Client: The target is the flagellar protein FlhE from Pseudomonas.

Target sequence: MLRCGHGLAALLAGGLLAGGVLASDDPAGAAAAPGSWQVRAPALQVARSDRSTCSQPLIPPALARGRQLASLGWQFSSPPGAALRAWLCHPQHCTALSGNRGRTRALAGLDAGQPLQLCFRLTAAGPAQRVADLQLLVDYR

Starting minibinder: MLPISPEALNIHADMFLNYLEAQGTGDELPTEEQAEALRKMLPPDIADQVIEVARKRIRARQRAAAQ

Predicted complex (target, then binder):
Amino acid sequence: MLRCGHGLAALLAGGLLAGGVLASDDPAGAAAAPGSWQVRAPALQVARSDRSTCSQPLIPPALARGRQLASLGWQFSSPPGAALRAWLCHPQHCTALSGNRGRTRALAGLDAGQPLQLCFRLTAAGPAQRVADLQLLVDYR
Amino acid sequence: MLPISPEALNIHADMFLNYLEAQGTGDELPTEEQAEALRKMLPPDIADQVIEVARKRIRARQRAAAQ
Repeated sequence: MLRCGHGLAALLAGGLLAGGVLASDDPAGAAAAPGSWQVRAPALQVARSDRSTCSQPLIPPALARGRQLASLGWQFSSPPGAALRAWLCHPQHCTALSGNRGRTRALAGLDAGQPLQLCFRLTAAGPAQRVADLQLLVDYR
Repeated sequence: MLPISPEALNIHADMFLNYLEAQGTGDELPTEEQAEALRKMLPPDIADQVIEVARKRIRARQRAAAQ
């Protein structure tokens, strides 16, 4: 009896609607950024100060291949008073992040077809801290 | 191409060491299969630098354990 896959039918029923991906609607007619993408990543348990804990690789869409990164927006939540260091990483460069949300151009010009990761350490040894609500918004041109 | 920053190199080495530890082999030098897995995810010259940093860290750990 080959009836596997019934229990995890959390897939898109039709998979044909693109309405949820139309976040970019700035048709100013100028040389606007050619595209963008966004992603959420699972929460992380950040337990070490001597080793980074990173999100899974966040894979850009095929449309980003051959393009360059522009600005990147990032966000995460952490417990009040958590002493964390955070970075946004490309294979060629990681930029330090201040606070729990913001935008950065520190990776501008790098290959937009490469995966990105959010990475964290504790500032000092101590109890593990949960980092959640990881979100990245990537503009490329 | 811009050279890899030392910060990025160290963070990518952390990620590779975490990968090796998740496979239960974090106290051993990476196998060729494990090294090749990294080379599929990073540009080759960056991957090789990351692998070398990881090998140095593992060897240092091995020496410390041997006293």

Consultant: All structures and outcomes here come from predictions of the interface, not from measurements.

Client: What does M1D+E7L+I11M+H12Q do to the binder?

Consultant: Predicted binding is greatly reduced, with no reliable placement on the target. Originally, binder Ile11 rests against target Trp87, Cys89, Cys94 and Cys119, while Glu7 and His12, also on the binder's first helix, hydrogen-bond to target Trp87 and the His90 backbone. Disturbing this cluster probably matters more than replacing the binder's peripheral Met1.

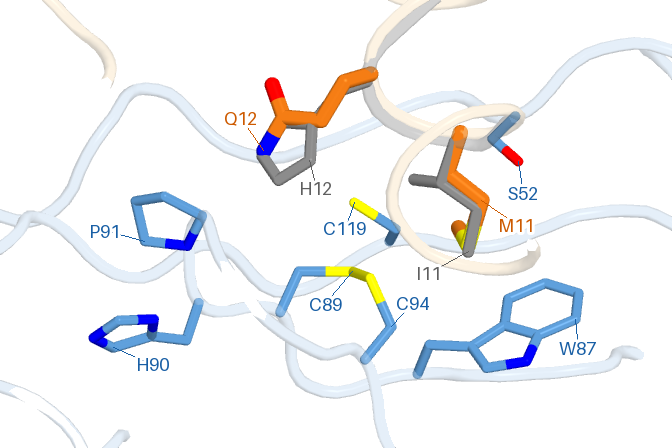
I11M+H12Q overlaid on the earlier pose near target Trp87, His90 and Cys94, with old side chains gray, new ones orange and target residues blue. These views use one predicted model apiece and draw its polar contacts as dashes; the discussion ignores those that don't recur across predictions.

Client: And E7D+D14K+L17H?

Consultant: Predicted affinity falls sharply, and no dependable complex emerges. Binder Asp14 normally hydrogen-bonds to target Ser52 and pairs with Arg121, close to Arg51. Those arginines may repel lysine, though the other changes could contribute.

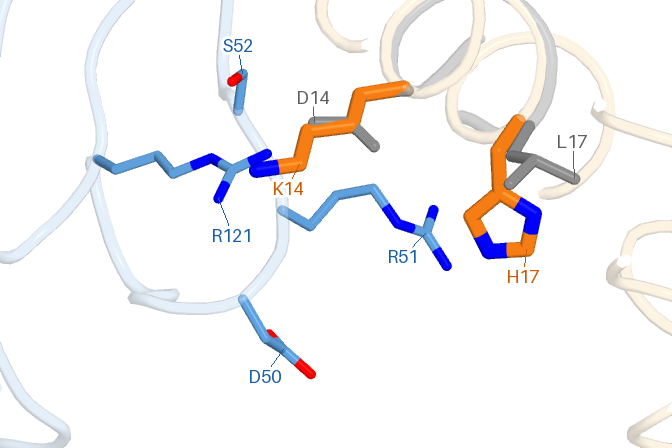
D14K+L17H overlaid on the earlier pose near target Arg51, Ser52 and Arg121.

Client: What about H12Y+L17E?

Consultant: This is a better predicted binder and becomes the current lead. Binder Glu17 keeps leucine's contact with target Arg51 and adds a salt bridge. Tyr12 trades histidine's hydrogen bond for broader packing on target Cys89, His90 and Pro91, while binder Met15 loses its packing. Either change could explain the gain.

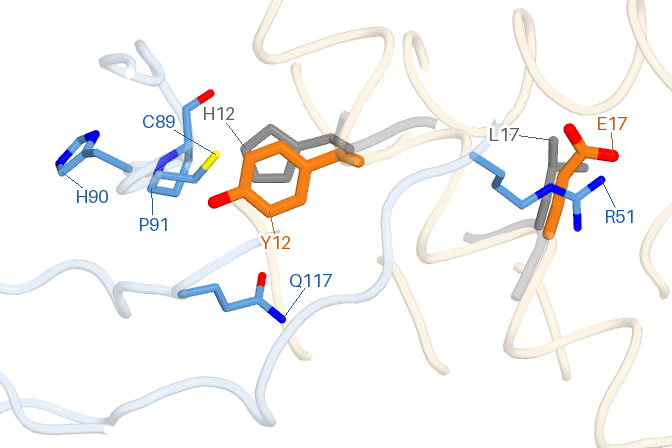
H12Y+L17E beside target Arg51, Cys89, His90 and Pro91.

Client: Building on that, P3E+I4V+Y12R?

Consultant: Predicted binding is reduced. Binder Arg12 hydrogen-bonds to target His90 and Gln117, and the binder's Glu3 backbone to target Gln92. However, the tyrosine packing disappears, and the shorter Val4 no longer reaches target Pro91. The new polar contacts seem not to repay that loss.

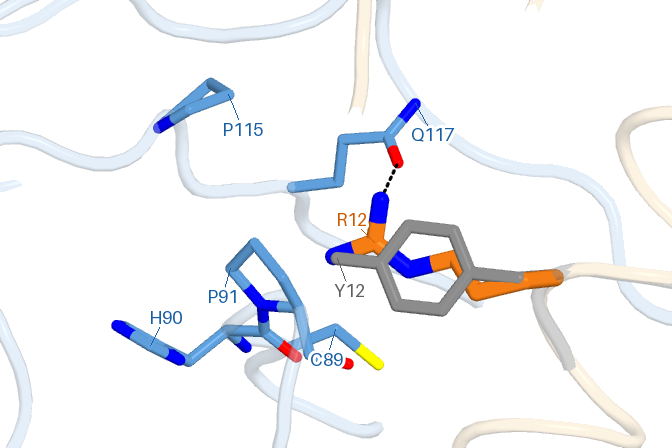
Y12R near target His90, Pro91 and Gln117.

Client: How does E17W+M41S fare?

Consultant: It is computed to be strongly unfavorable, leaving the binder's position uncertain. Tryptophan cannot reproduce Glu17's salt bridge to target Arg51, and serine is probably too small to replace Met41, on the binder's second helix, against target Pro57.

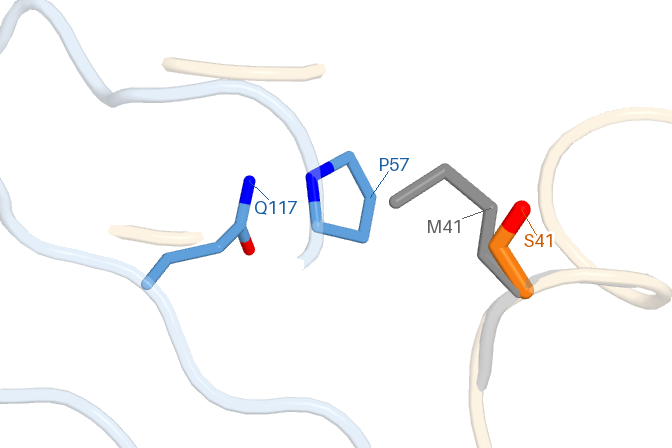
M41S overlaid on the earlier pose near target Pro57 and Gln117.

Client: And I11V+D14S+E21V?

Consultant: That is a far poorer predicted binder, without a credible docking. Valine shortens binder Ile11 at the target's tryptophan and cysteine patch, Ser14 alters a contact with target Ser52, and Val21 cannot form a salt bridge with target Arg51. Their effects cannot be separated here.

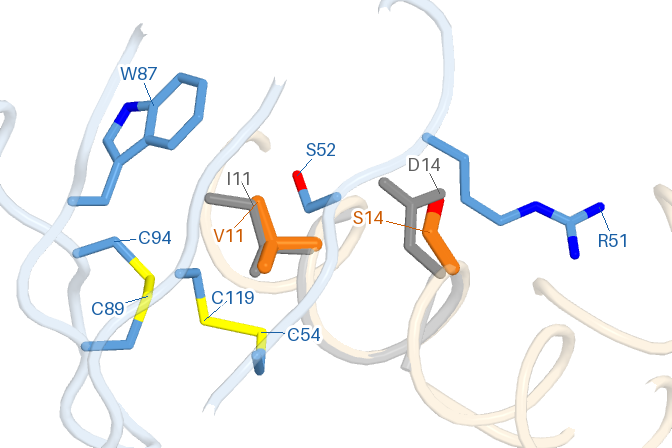
I11V+D14S overlaid on the earlier pose near target Ser52, Trp87 and Cys119.

Client: What happens with P3S+A8T+D14S+I46V?

Consultant: Predicted affinity falls steeply, and the arrangement is unresolved. Binder Ala8 sits against target His93 and Cys94, where branched threonine may not fit. The contacts of binder Asp14 and Ile46 with target Ser52 and Pro91 may also suffer.

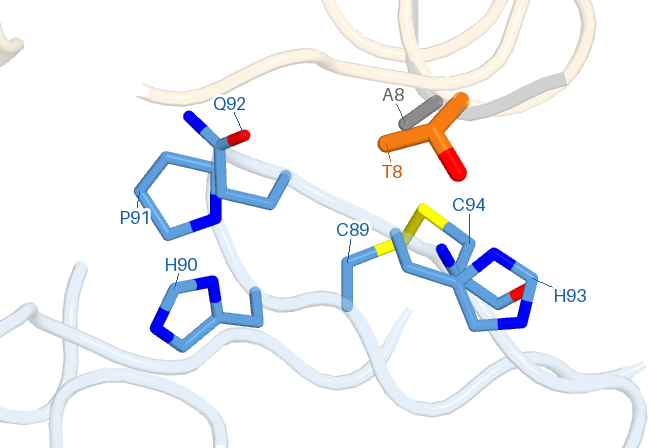
A8T overlaid on the earlier pose near target His93 and Cys94.

Client: And L2I+Y12F+M15D+M41Y?

Consultant: Predicted binding is much reduced, with no trustworthy structure to explain why. Replacing binder Met15, which grazes target Gln117, may put a charge beside nonpolar surface. The variant also removes Tyr12's hydroxyl and reshapes the side chains meeting target Gln92 and Pro57.

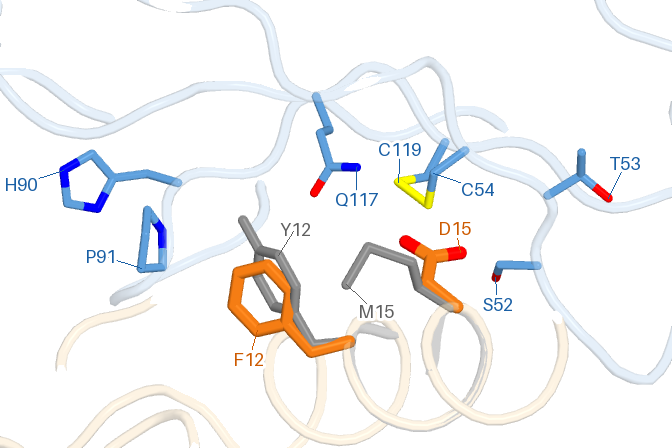
Y12F+M15D overlaid on the earlier pose near target Cys54, Pro91 and Gln117.

Client: What about P3T+N10E+D48E?

Consultant: Predicted affinity rises, making this the current lead. Binder Pro3 only brushes target Gln92, whereas Thr3 hydrogen-bonds to it through the backbone, perhaps because removing proline frees the loop. Binder positions 10 and 48 make no lasting contact before or after, but cannot be ruled out.

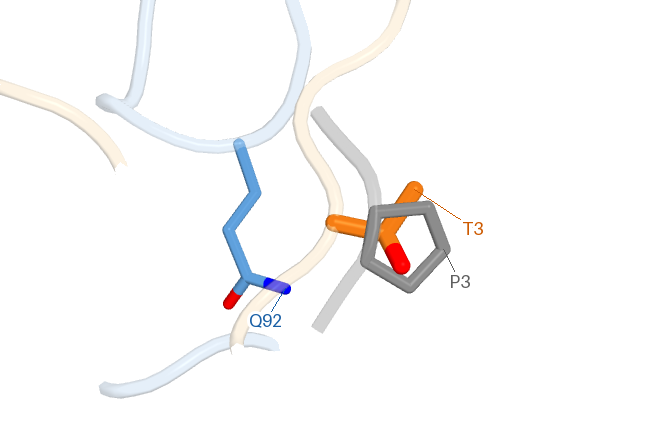
P3T beside target Gln92.

Client: From there, E17D+N18D+E21D?

Consultant: This is computed to be very unfavorable. Binder Asp18 and Asp21 both form salt bridges with target Arg51, but the shortened Asp17 hardly reaches it. Position 18 loses its hydrogen bond to the target's Ser52 backbone, and binder Asp14 loses some contact with that serine. Reach and geometry appear to matter more than added charge.

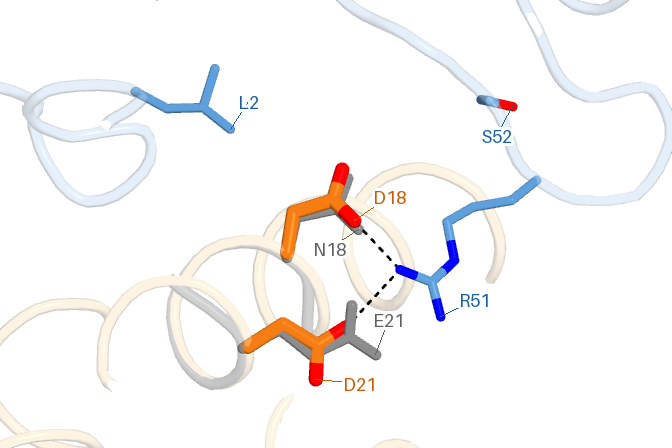
N18D+E21D near target Arg51 and Ser52, with the old binder overlaid on the new pose.

Client: How about D14S+Q49R+V53A+Q62R?

Consultant: Predicted binding is improved, and this becomes the current lead. Binder Ser14 keeps the hydrogen bond to the target's Ser52 backbone but gives up aspartate's other contacts. Binder Glu10 takes over the salt bridge to target Arg121, while Thr3 and the Ile11 backbone gain hydrogen bonds to target Gln92 and Ser52, respectively.

The earlier D14S variants lack Glu10, which might explain the contrast, although their accompanying changes differ too. The other changes here lie on the third helix without steady target contact, so the credit remains uncertain.

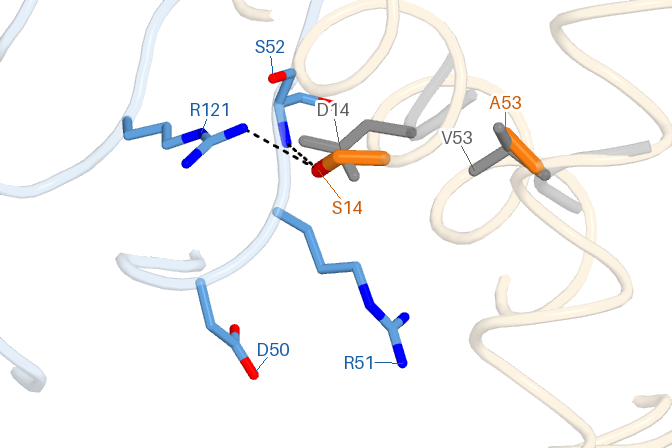
D14S+V53A, shown with target Arg51, Ser52 and Arg121.

Client: And M1Q+I4V+A37E+M41F?

Consultant: Predicted binding is essentially unchanged, so the current lead stays. Binder Phe41 covers target Pro57 as methionine does. Val4 loses target Pro91, possibly offset by new packing from binder Pro43 and Ile46. Positions 1 and 37 still make no steady contact.

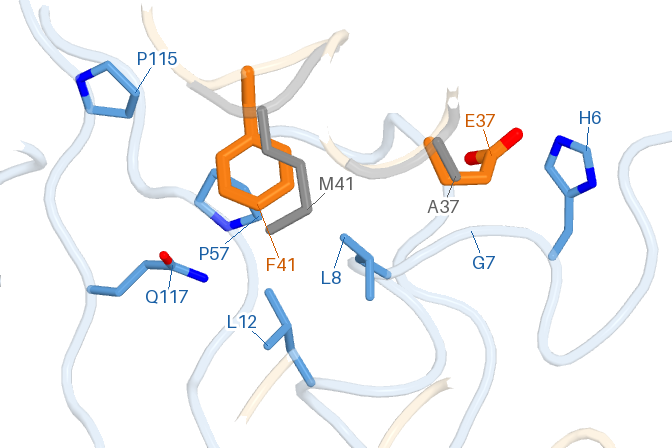
M41F+A37E with target Leu8, Pro57 and Pro115, the old binder overlaid on the new pose.

Client: What does I4F+A8Y+P43T+R57V do?

Consultant: It gives a much poorer predicted binder that cannot be placed reliably. Aromatic rings may crowd the sites where binder Ile4 and Ala8 meet the target stretch from Pro91 to Cys94. Binder Pro43, another neighbor of target Pro91, is also replaced.

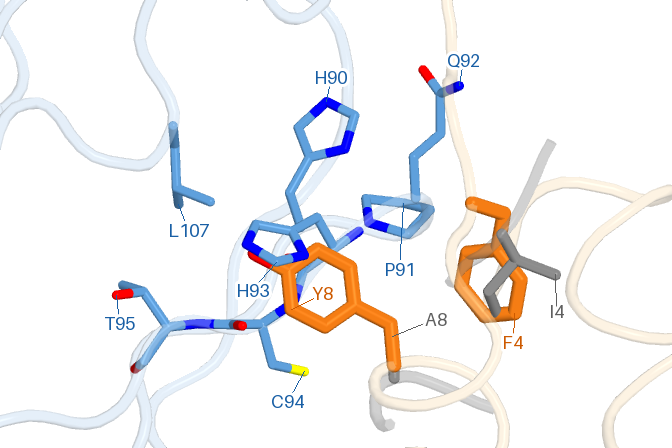
A8Y+I4F overlaid on the earlier pose near target Pro91, Gln92, His93 and Cys94.

Client: And T3S+E10L+I11F+R57N?

Consultant: Predicted affinity falls a long way, with no convincing complex. Leucine cannot keep binder Glu10's salt bridge to target Arg121, and phenylalanine may be too bulky for Ile11's place against target Trp87, Cys94 and Cys119.

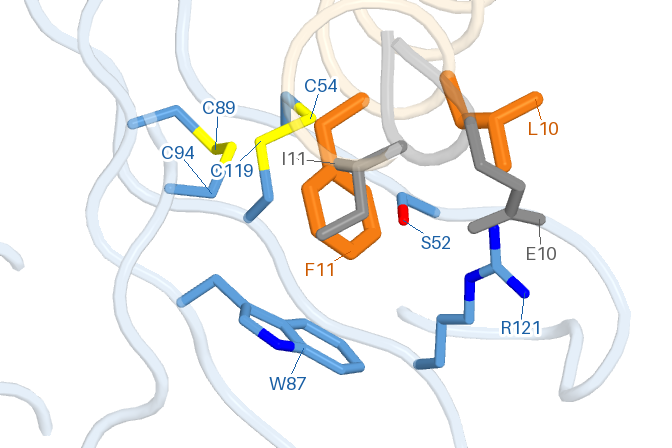
I11F+E10L with target Trp87, Cys94, Cys119 and Arg121.

Client: What about T3H+I4H+I11A+Y12A?

Consultant: Predicted binding is severely reduced, and the binder sits differently. Its His3 and His4 leave target Gln92 for the region from Ile59 to Ala62, while both alanines settle by target Pro115. Stripping the large side chains from binder Ile11 and Tyr12 plausibly removes the helix's anchor.

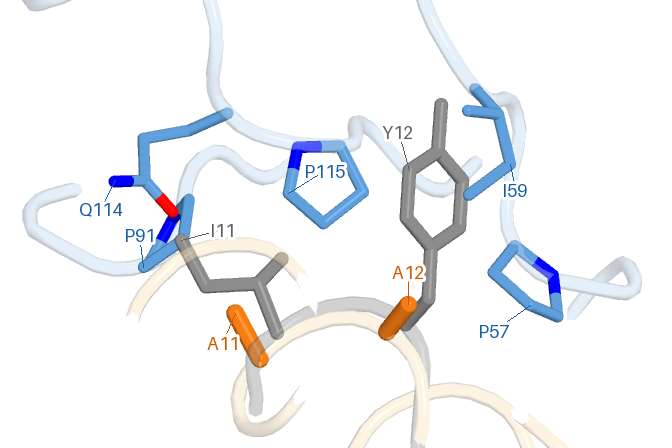
I11A+Y12A near target Pro91 and Pro115, with the old binder overlaid on the new pose.

Client: How does S5Q+E10Q+N18Y+M41F compare?

Consultant: It is computed to be highly unfavorable. Binder Gln10 loses target Arg121, and Tyr18 loses asparagine's contacts with target Arg51, Ser52 and Thr53. Position 5 swaps its backbone pairing with target Gln92 for a hydrogen bond to the Cys94 backbone, and binder Phe41 leaves target Pro57. Since M41F also appears in a neutral variant, the lost polar contacts are the likelier cause.

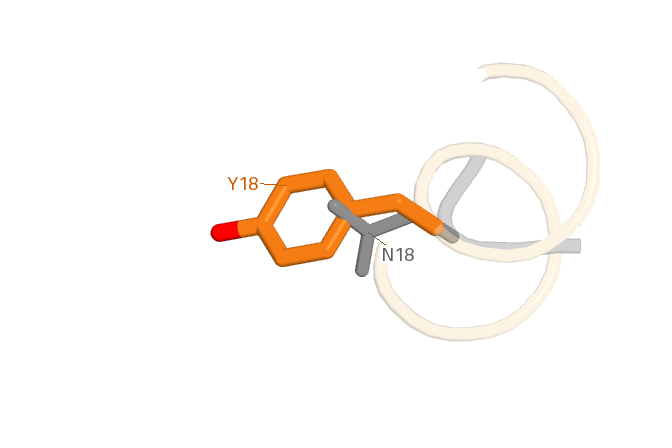
N18Y, with the old binder overlaid on the new pose and no target residue near enough to draw.

Client: And L2V+I11M+N18H+I46Y?

Consultant: This is a far poorer predicted binder, with no well-defined placement. Flexible methionine may fit the target's Trp87 patch less snugly than Ile11, and histidine may miss binder Asn18's hydrogen bonds to target Ser52 and Thr53. The changes beside target Gln92 and Pro91 could also contribute.

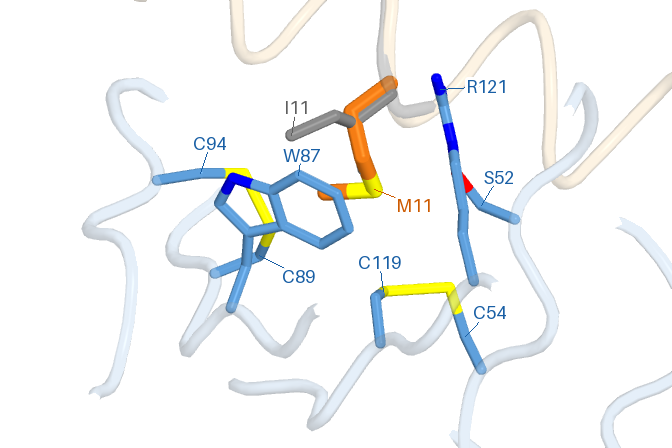
I11M overlaid on the earlier pose near target Trp87, Cys94 and Cys119.

Client: Which design comes out best overall?

Consultant: The one carrying P3T+N10E+H12Y+D14S+L17E+D48E+Q49R+V53A+Q62R. It is a far better predicted binder than the start, with a confidently modelled interface.

Final sequence: MLTISPEALEIYASMFENYLEAQGTGDELPTEEQAEALRKMLPPDIAERVIEAARKRIRARRRAAAQ

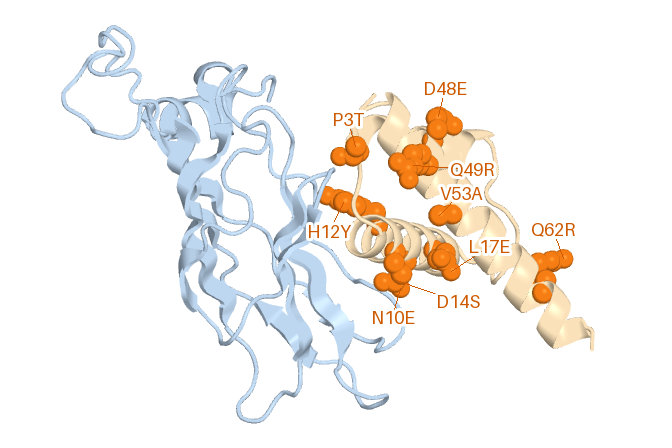
The whole final complex, with the target pale blue, the binder pale orange and side chains that differ from the start as orange spheres.

Client: So what does FlhE want from a binder?

Consultant: The predictions favor a first helix with a closely fitted nonpolar center, although no change is tested alone. That means small Ala8 against target His93 and Cys94, Ile11 against target Trp87, Cys94 and Cys119, and aromatic Tyr12 along target Cys89 to Pro91.

Around it, they favor glutamates long enough to reach the target's arginines: binder Glu10 for Arg121, Glu17 for Arg51, and Glu21 for Arg48 and Arg51. Compact, polar Ser14 and Asn18 on the binder hydrogen-bond to the target's Ser52 backbone, and Glu7 to target Trp87. Binder Thr3 and Ser5 hold target Gln92, while a sizable nonpolar side chain at position 41 covers target Pro57.

The predictions argue against enlarging binder Ala8, replacing Ile11 or Asn18, putting positive charge at positions 12 or 14, and shortening or neutralizing those glutamates.